A binder at this site on the SCP2 domain-containing protein from Thermocladium had to cover nonpolar side chains on a helical surface while accommodating the charged and polar groups around them. The starting binder was a nanobody (VHH). All structures and binding outcomes described here were computational estimates, and none was measured.

Target sequence: MSSEDPIQLLSNLIDANKQKIAEKMKNVDKVFQFQGSNLEAFYVQIKGGTASVVKGVHSSPNLSISISRDNLIKLIKGELDPISAFFKGQLMITKGNPMEAMDLINLMK

Starting nanobody sequence: DVQLVESGGGSVQAGGSLRLSCAASGRLGSDSYMAWFRQAPGKEREFVVAILGSGSYKSYADSVKGRFTISVDNAKDTVYLQMNSLKPEDTAVYYCAAKVYDPRTDRVYDYWGLGTQVTVSS

In silico complex, binder last:
């Protein structure tokens, strides 16, 4: 198990992309729920040109993602391709339209 | 309610080319995810390539990068796999797969074709 914290890694990524989010995601209003093996539940909310990482389970996420802690770390670091992971079952979408994930994918690039 | 039918398989010498097609009998839509998998005798099915139905996102397995190209014709609901510089290790049954979102259930459903044989002789 990696010693890295995926919530901290994702928070750092969001901070590094703060300007892009403000400019390109102003009209996005979406909640992305994460859960999975060895992973504390958390969600990412993108709203009004900002993004936040919040521990816990949201009551009405747009997209629910099941992914292990280790695979999420790889995904954040660009070591795991989200589309291939989706087909291999390394990332599962348990609720919602997979197209909702494009904003999250674009945020992480 | 979606059926996938592969075609274009066959036998070819190493270094040759083949083009596979996957025709869908149901509506796929631009937000569907399509993929090719392959399975050699005695081996597990492995991922080859995926494409978002709009053509905007593609992902290739390392073993086929630079040799294989995926494309989609949304007007015909057909996905193509152009296979160049074929090697004996590419010999397998190739399967088309789709992940389709259903807004009525808010879930994603998997569909698979029956496969088409590709044989590459040295």
């Amino acid at each position: 198990m990696s010693s890295e914290d995926p919530i901290q890694l994702l928070s750092n990524l969001i901070d590094a992309n703060k300007q892009k989010i403000a400019e390109k995601m102003k009209n996005v209003d979406k909640v992305f729920q994460f859960q999975g093996s060895n992973l504390e539940a958390f969600y990412v909310q993108i709203k009004g040109g900002t993004a936040s990482v919040v521990k816990g389970v949201h009551s009405s996420p747009n997209l629910s993602i099941s992914i292990s802690r280790d695979n999420l770390i790889k995904l954040i670091k660009g070591e795991l391709d989200p589309i291939s992971a989706f087909f291999k079952g390394q990332l599962m979408i348990t609720k919602g339209n997979p197209m909702e994930a494009m904003d999250l994918i674009n945020l992480m690039k | 309610d979606v059926q996938l039918v592969e075609s274009g398989g066959g036998s070819v010498q190493a270094g040759g080319s083949l083009r596979l097609s996957c025709a869908a009998s149901g509506r796929l839509g631009s937000d569907s995810y399509m993929a090719w998998f392959r399975q050699a005798p005695g081996k597990e099915r492995e991922f080859v390539v995926a494409i978002l139905g709009s053509g905007s996102y593609k992902s290739y397995a390392d073993s086929v990068k630079g040799r294989f190209t995926i494309s989609v014709d949304n007007a015909k609901d057909t996905v193509y796999l152009q296979m160049n510089s074929l090697k004996p290790e590419d010999t397998a049954v190739y399967y088309c797969a789709a992940k389709v979102y259903d807004p009525r259930t808010d879930r994603v459903y998997d569909y698979w074709g029956l496969g088409t044989q590709v044989t590459v002789s040295s």

Residues were numbered sequentially along each chain, without an antibody numbering scheme. All mutations were in the nanobody, and residues are the nanobody's unless marked as the target's. In the starting model, which was the initial working design, Tyr33, Ala35, Phe37, Phe47, Ala50 and Lys99 surrounded target Phe87.

Benchmarked against the working design, the variant with p.Ser59Asn (CDR2) and p.Ala97Ser (CDR3) ranked about equally for predicted binding. Asn59 kept the serine's hydrogen bond to target Asp81 and also rested against that residue, while position 97 only grazed target Phe87 in either form. A small neutral donor seemed sufficient beside the carboxylate. Neither mutation was retained.

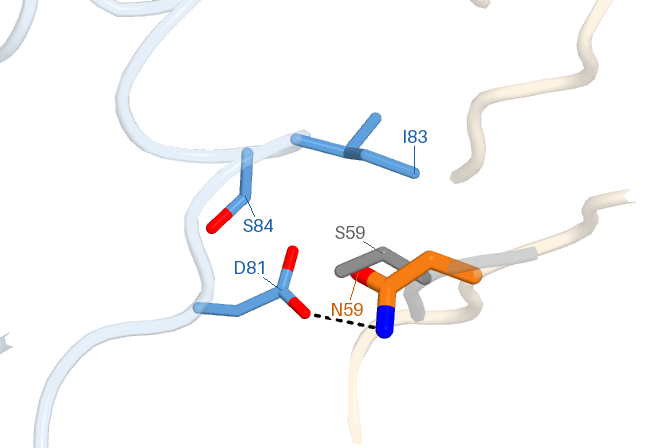
Close-up of p.Ser59Asn with target Asp81, Ile83 and Ser84; in the close-ups, old side chains are gray, new ones orange and target residues blue. Here and below, any dashes link polar atoms that lie close in one sampled model; the text goes by what most predictions agree on, which may be fewer bonds.

Together, p.Asp31Ile (CDR1) and p.Tyr101His (CDR3) were predicted to strongly disfavor complex formation. Asp31 had touched target Met99, and Tyr101 had lain along target Gly96, Asn97 and Pro98. The variant could not be placed reliably, so its contacts were unknown. A smaller, more polar imidazole might cover that stretch poorly, but the mutations were not tested separately. Both were dropped.

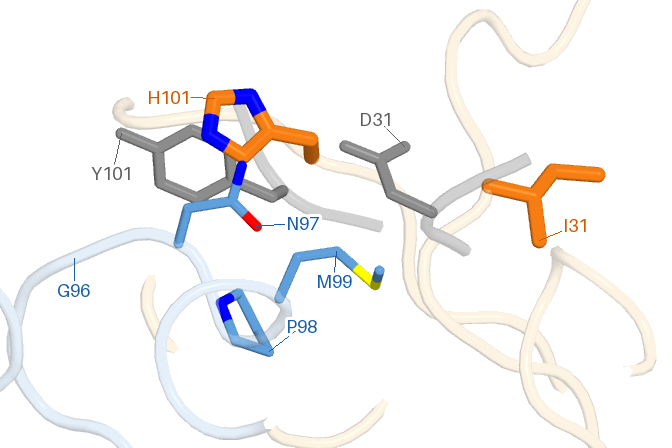
p.Tyr101His and p.Asp31Ile laid onto the earlier design's pose, with target Gly96, Asn97, Pro98 and Met99.

The pair p.Leu52Phe (CDR2) and p.Tyr101Phe was evaluated for its effect on binding, and the computed call was neutral. Phe101 preserved the tyrosine's contacts, suggesting that the hydroxyl was dispensable. Phe52 extended from target Met99 to target Met102, and Tyr33 gained a hydrogen bond to the backbone of target Pro98, without net benefit. The working design was unchanged.

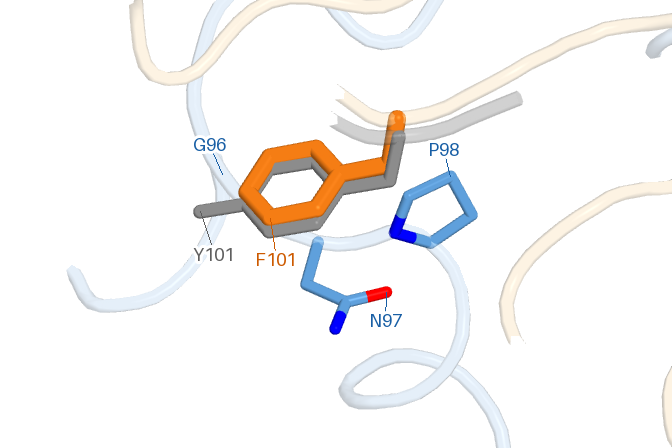
p.Tyr101Phe with target Gly96, Asn97 and Pro98.

Relative to the working design, p.Tyr33Phe (CDR1) with p.Lys99Tyr and p.Asp106Ser (both CDR3) greatly weakened the modelled association. Phe33 traded target Phe86 and Pro98 for target Met99, and Tyr99 kept target Phe87 but lost target Phe86. Ser106 gave up both the salt bridge to target Lys95 and the backbone hydrogen bond to target Gly96. Lost nonpolar coverage and lost charge pairing were both plausible causes, and the set was discarded.

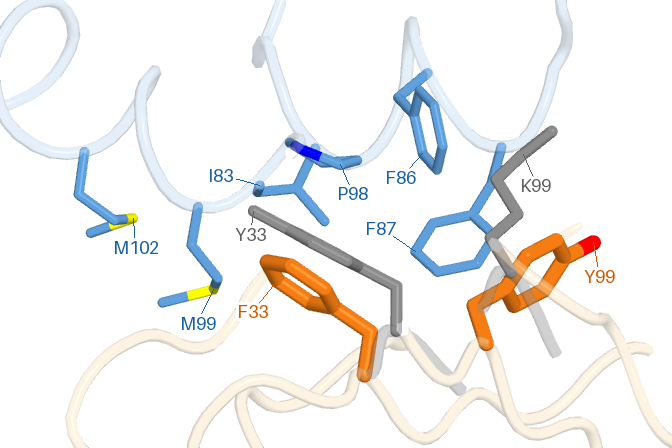
p.Tyr33Phe and p.Lys99Tyr with target Ile83, Phe86, Phe87, Pro98, Met99 and Met102.

For predicted binding, p.Met34Phe (CDR1) with p.Ser54Ala (CDR2) was beneficial. Position 34 only brushed target Phe87 before and after, and position 54 had no stable target contact, so direct interactions did not explain the gain. The loops may have settled differently: Tyr33 left target Ile83 to contact target Met99 and hydrogen-bond to its backbone, Leu52 reached target Ile83, and Val108 lost target Phe86. This variant became the working design.

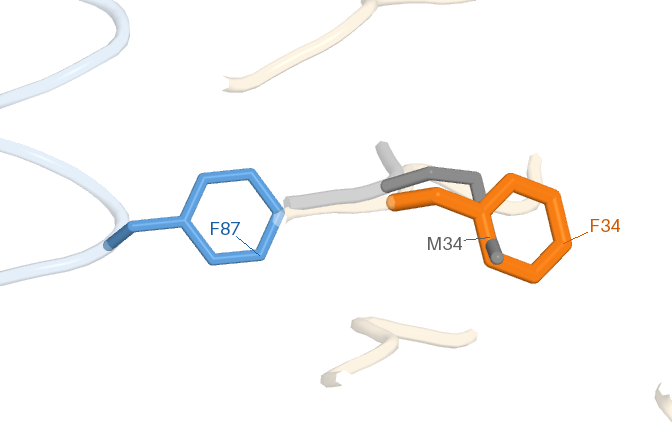
p.Met34Phe with target Phe87.

Set against the new working design, the p.Tyr33Ile and p.Tyr101Leu variant ranked far lower for predicted binding. Ile33 touched target Phe86 and Phe87 but lost the tyrosine's contacts with target Pro98 and Met99. Leu101 retained only target Pro98, and Asp106 lost its backbone hydrogen bond. Branched aliphatic groups apparently could not replace the reach and flat faces of the rings. Neither was kept.

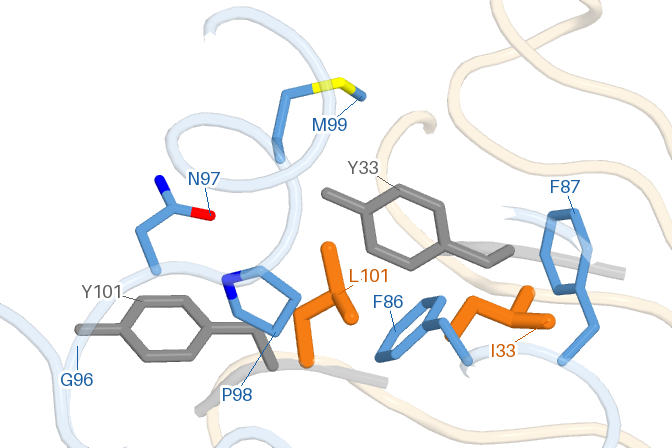
p.Tyr33Ile and p.Tyr101Leu with target Phe86, Phe87, Gly96, Asn97, Pro98 and Met99.

Combining p.Leu52Met with p.Asp106Thr was expected to disfavor complex formation. Met52 contacted target Ile83, Met99 and Met102, as the leucine had. Thr106 kept the backbone hydrogen bond to target Gly96 but, being neutral, could not form the salt bridge to target Lys95. That loss was the likelier cause, although it was not isolated, and the pair was rejected.

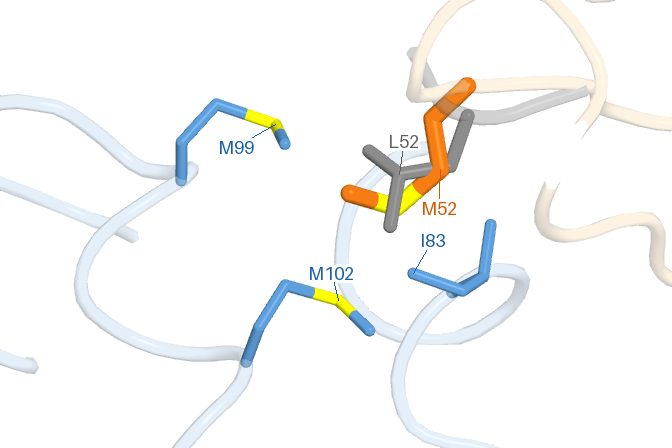
p.Leu52Met with target Ile83, Met99 and Met102.

When p.Lys99Trp and p.Tyr101Thr were evaluated together, the computed call was strongly unfavorable. No dependable binding geometry emerged. Lys99 had lain against target Phe86 and Phe87, where a rigid indole might not fit, and threonine was probably too short to cover the target loop as Tyr101 had. The working design stood.

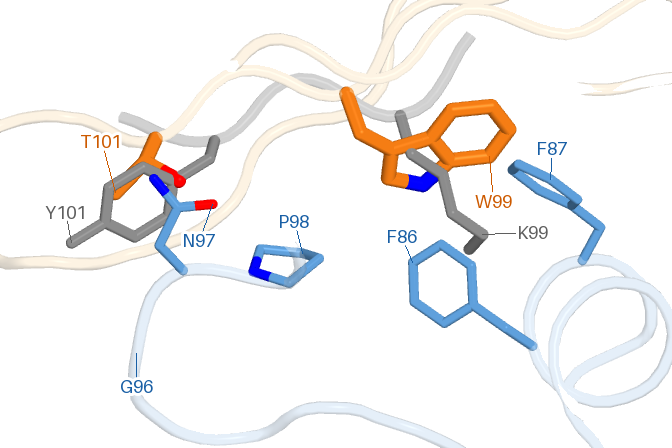
p.Lys99Trp and p.Tyr101Thr with target Phe86, Phe87, Gly96, Asn97 and Pro98.

Introducing p.Ala50Leu (CDR2), p.Ser59Glu and p.Lys99His sharply weakened the predicted association. The variant's position on the target was uncertain, leaving only inference from the old contacts. Leucine could crowd target Phe87, which Ala50 had touched; glutamate would put a negative charge beside target Asp81; and histidine lacked the long, flexible chain of Lys99. None was carried forward.

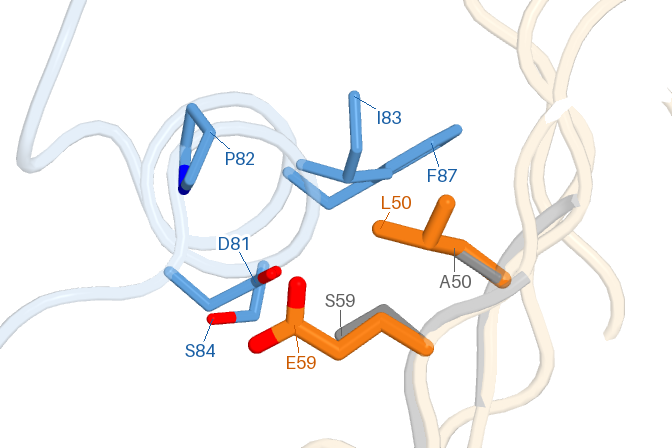
p.Ser59Glu and p.Ala50Leu laid onto the earlier design's pose, with target Asp81, Pro82, Ile83, Ser84 and Phe87.

As far as modelled binding went, p.Tyr57Arg (CDR2), p.Ser59Ile and p.Tyr101Arg were highly detrimental together. Tyr57 and Ser59 had each hydrogen-bonded to target Asp81, and neither replacement did. Ile59 still touched target Ile83, but Arg57 left it and only skimmed target Met102 and Asn106. Arg101 made marginal contact with the stretch the tyrosine had covered, and Tyr33 lost target Phe87. With losses this widespread, no single mutation could be blamed, and the set was dropped.

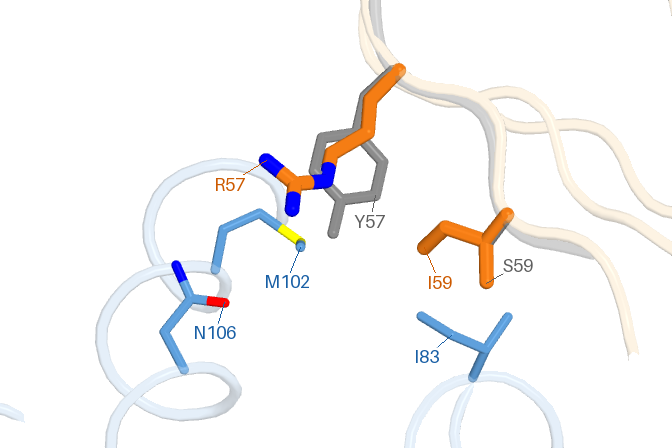
p.Tyr57Arg and p.Ser59Ile, with the old binder laid onto the new pose, beside target Ile83, Met102 and Asn106.

Compared with the working design, the variant carrying p.Ala35Leu (CDR1) and p.Tyr101Lys ranked far lower for predicted binding. Its complex could not be modelled with confidence. Ala35 had bordered target Phe87, where leucine might take up space the ring needed. Lysine at 101 offered no flat face and might be repelled by target Lys95. Both were discarded.

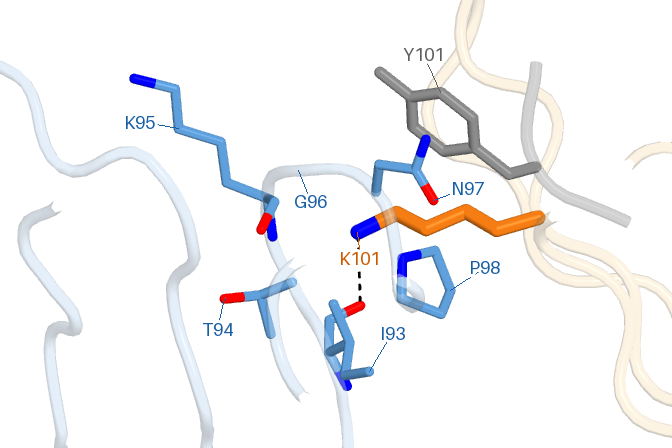
p.Tyr101Lys with target Ile93, Thr94, Lys95, Gly96, Asn97 and Pro98.

In combination, p.Leu52Trp and p.Lys99Thr were computed to strongly disfavor complex formation. Trp52 added target Pro98 to the leucine's contacts, but the short Thr99 reached target Phe86 without target Phe87, and Tyr57 lost its hydrogen bond to target Asp81. Extra bulk at 52 either failed to offset the shortened side chain at 99 or was itself disruptive. Neither mutation was adopted.

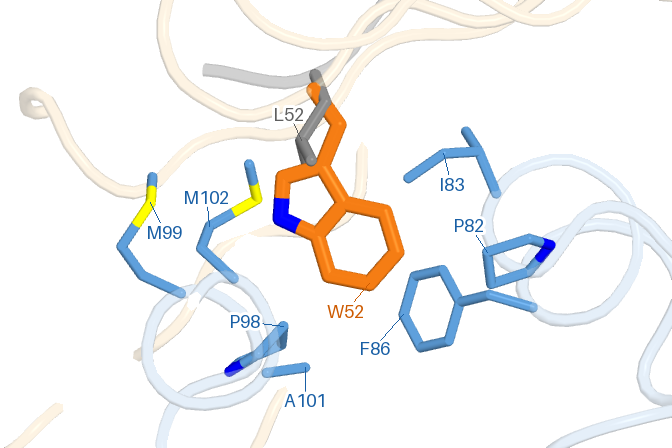
p.Leu52Trp with target Pro82, Ile83, Phe86, Pro98, Met99, Ala101 and Met102.

Pairing p.Tyr33Phe with p.Tyr57Arg drew a favorable computed call for binding. Phe33 gave up the hydrogen bond to target Met99 but added target Phe86 and Met102 to its contacts, as suited a nonpolar ring in a nonpolar patch. Arg57 left target Asp81 and Ile83 to form a salt bridge with target Asp103 and a hydrogen bond to the backbone of target Met102. Val108 regained target Phe86. Both mutations had appeared in much poorer designs, which suggested that their partners there had been responsible or that context mattered. This variant became the working design.

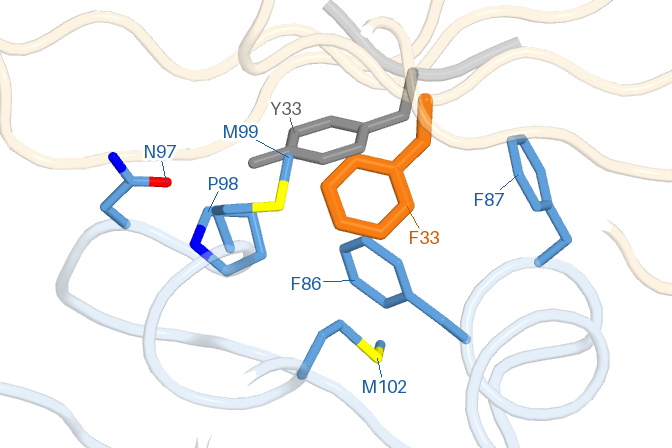
p.Tyr33Phe with target Phe86, Phe87, Asn97, Pro98, Met99 and Met102.

Relative to that design, p.Gly29Pro (CDR1) with p.Leu52Ala and p.Ser56Gly (both CDR2) strengthened the predicted association. Ala52 still touched target Ile83 and Met99 despite its size, and Arg57 gained contact with target Asn106. Positions 29 and 56 had no persistent target contact in either form. Proline might have stiffened CDR1 and glycine eased a turn in CDR2, but the contacts did not establish a cause. All three mutations entered the working design.

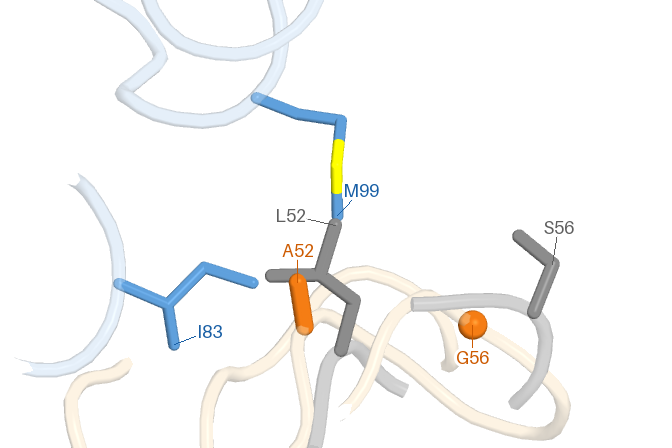
p.Leu52Ala and p.Ser56Gly with target Ile83 and Met99.

For expected binding, the combination of p.Asp31Glu, p.Phe33Gln and p.Asp106Phe was severely detrimental. Glu31 kept the aspartate's hydrogen bond to target Asn97 and also touched target Met99. The polar Gln33, however, lost target Pro98, Met99 and Met102, and Phe106 kept the backbone hydrogen bond without the salt bridge. Arg57 switched from target Asp103 to target Asp81. The changes at 33 and 106 seemed the likeliest causes, and the set was rejected.

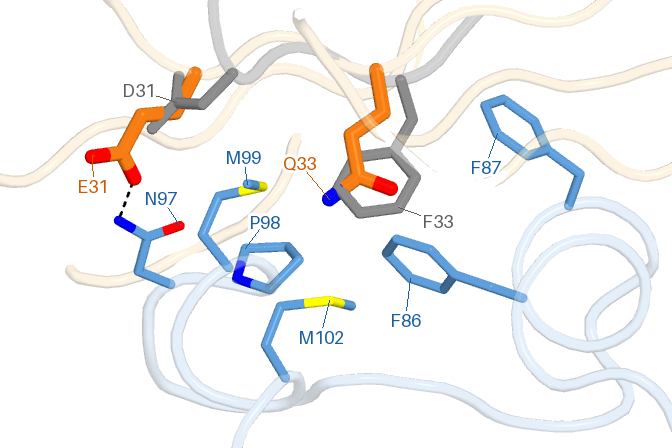
p.Phe33Gln and p.Asp31Glu with target Phe86, Phe87, Asn97, Pro98, Met99 and Met102.

Benchmarked against the working design, the p.Tyr101Gln and p.Asp106Gly variant ranked far lower for predicted binding. Gln101 hydrogen-bonded to the backbone of target Gly96 and touched target Pro98, but lost target Asn97. Gly106 kept neither of the aspartate's interactions, while Val108 lost target Pro98 and Arg57 its salt bridge. The new hydrogen bond apparently could not compensate for a loosened CDR3, and neither mutation was kept.

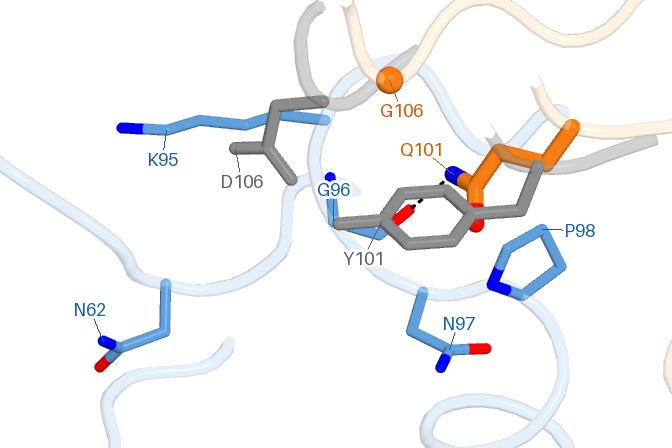
p.Tyr101Gln and p.Asp106Gly with target Asn62, Lys95, Gly96, Asn97 and Pro98.

Together, p.Gly53Leu (CDR2) and p.Tyr109Lys (CDR3) were predicted to leave complex formation essentially unaffected. Gly53 had only brushed target Met99, and neither Leu53 nor either residue at 109 engaged the target consistently. Ala52 lost its contacts and Arg57 its salt bridge without evident cost, suggesting that these interactions were not essential. The working design was retained.

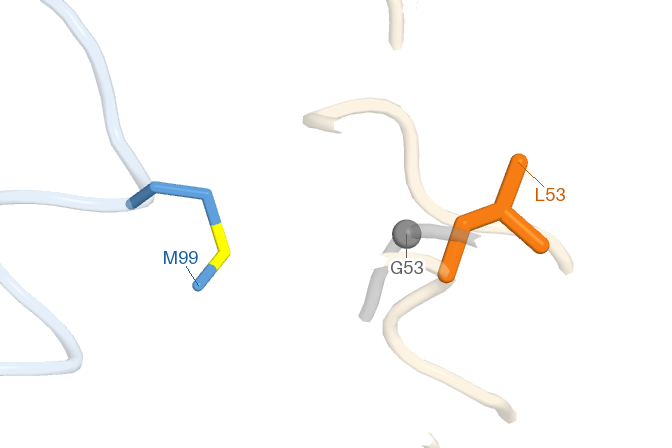
p.Gly53Leu with target Met99.

The best design overall carried p.Gly29Pro, p.Tyr33Phe, p.Met34Phe, p.Leu52Ala, p.Ser54Ala, p.Ser56Gly and p.Tyr57Arg. It ranked far above the starting nanobody for predicted binding, with a confidently modelled interface.

Final nanobody sequence: DVQLVESGGGSVQAGGSLRLSCAASGRLPSDSFFAWFRQAPGKEREFVVAIAGAGGRKSYADSVKGRFTISVDNAKDTVYLQMNSLKPEDTAVYYCAAKVYDPRTDRVYDYWGLGTQVTVSS

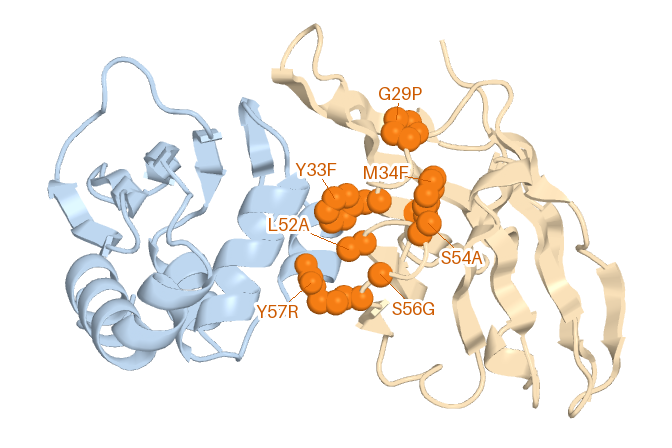
The whole final complex, with the target pale blue, the binder pale orange and side chains that differ from the start shown as orange spheres.

Although every design combined mutations, leaving individual effects inferred, the predictions favored a consistent arrangement. At the center, they favored an aromatic residue at 33, phenylalanine in the best design, covering target Phe86, Phe87, Pro98, Met99 and Met102. Small alanines at 35 and 50 left room for target Phe87, with framework Phe37 and the long chain of Lys99 alongside it. In CDR3, they favored tyrosine or phenylalanine at 101 against target Gly96 to Pro98, and Asp106 paired with target Lys95. In CDR2, a small neutral donor at 59 suited target Asp81, alanine sufficed at 52, and Arg57 near target Asp103 was compatible with improvement. The predictions argued against aliphatic or amide replacements for the rings at 33 and 101, histidine or basic residues at 101, leucine at 35 or 50, glutamate or isoleucine at 59, ring-bearing or short residues at 99, and removal of the negative charge at 106.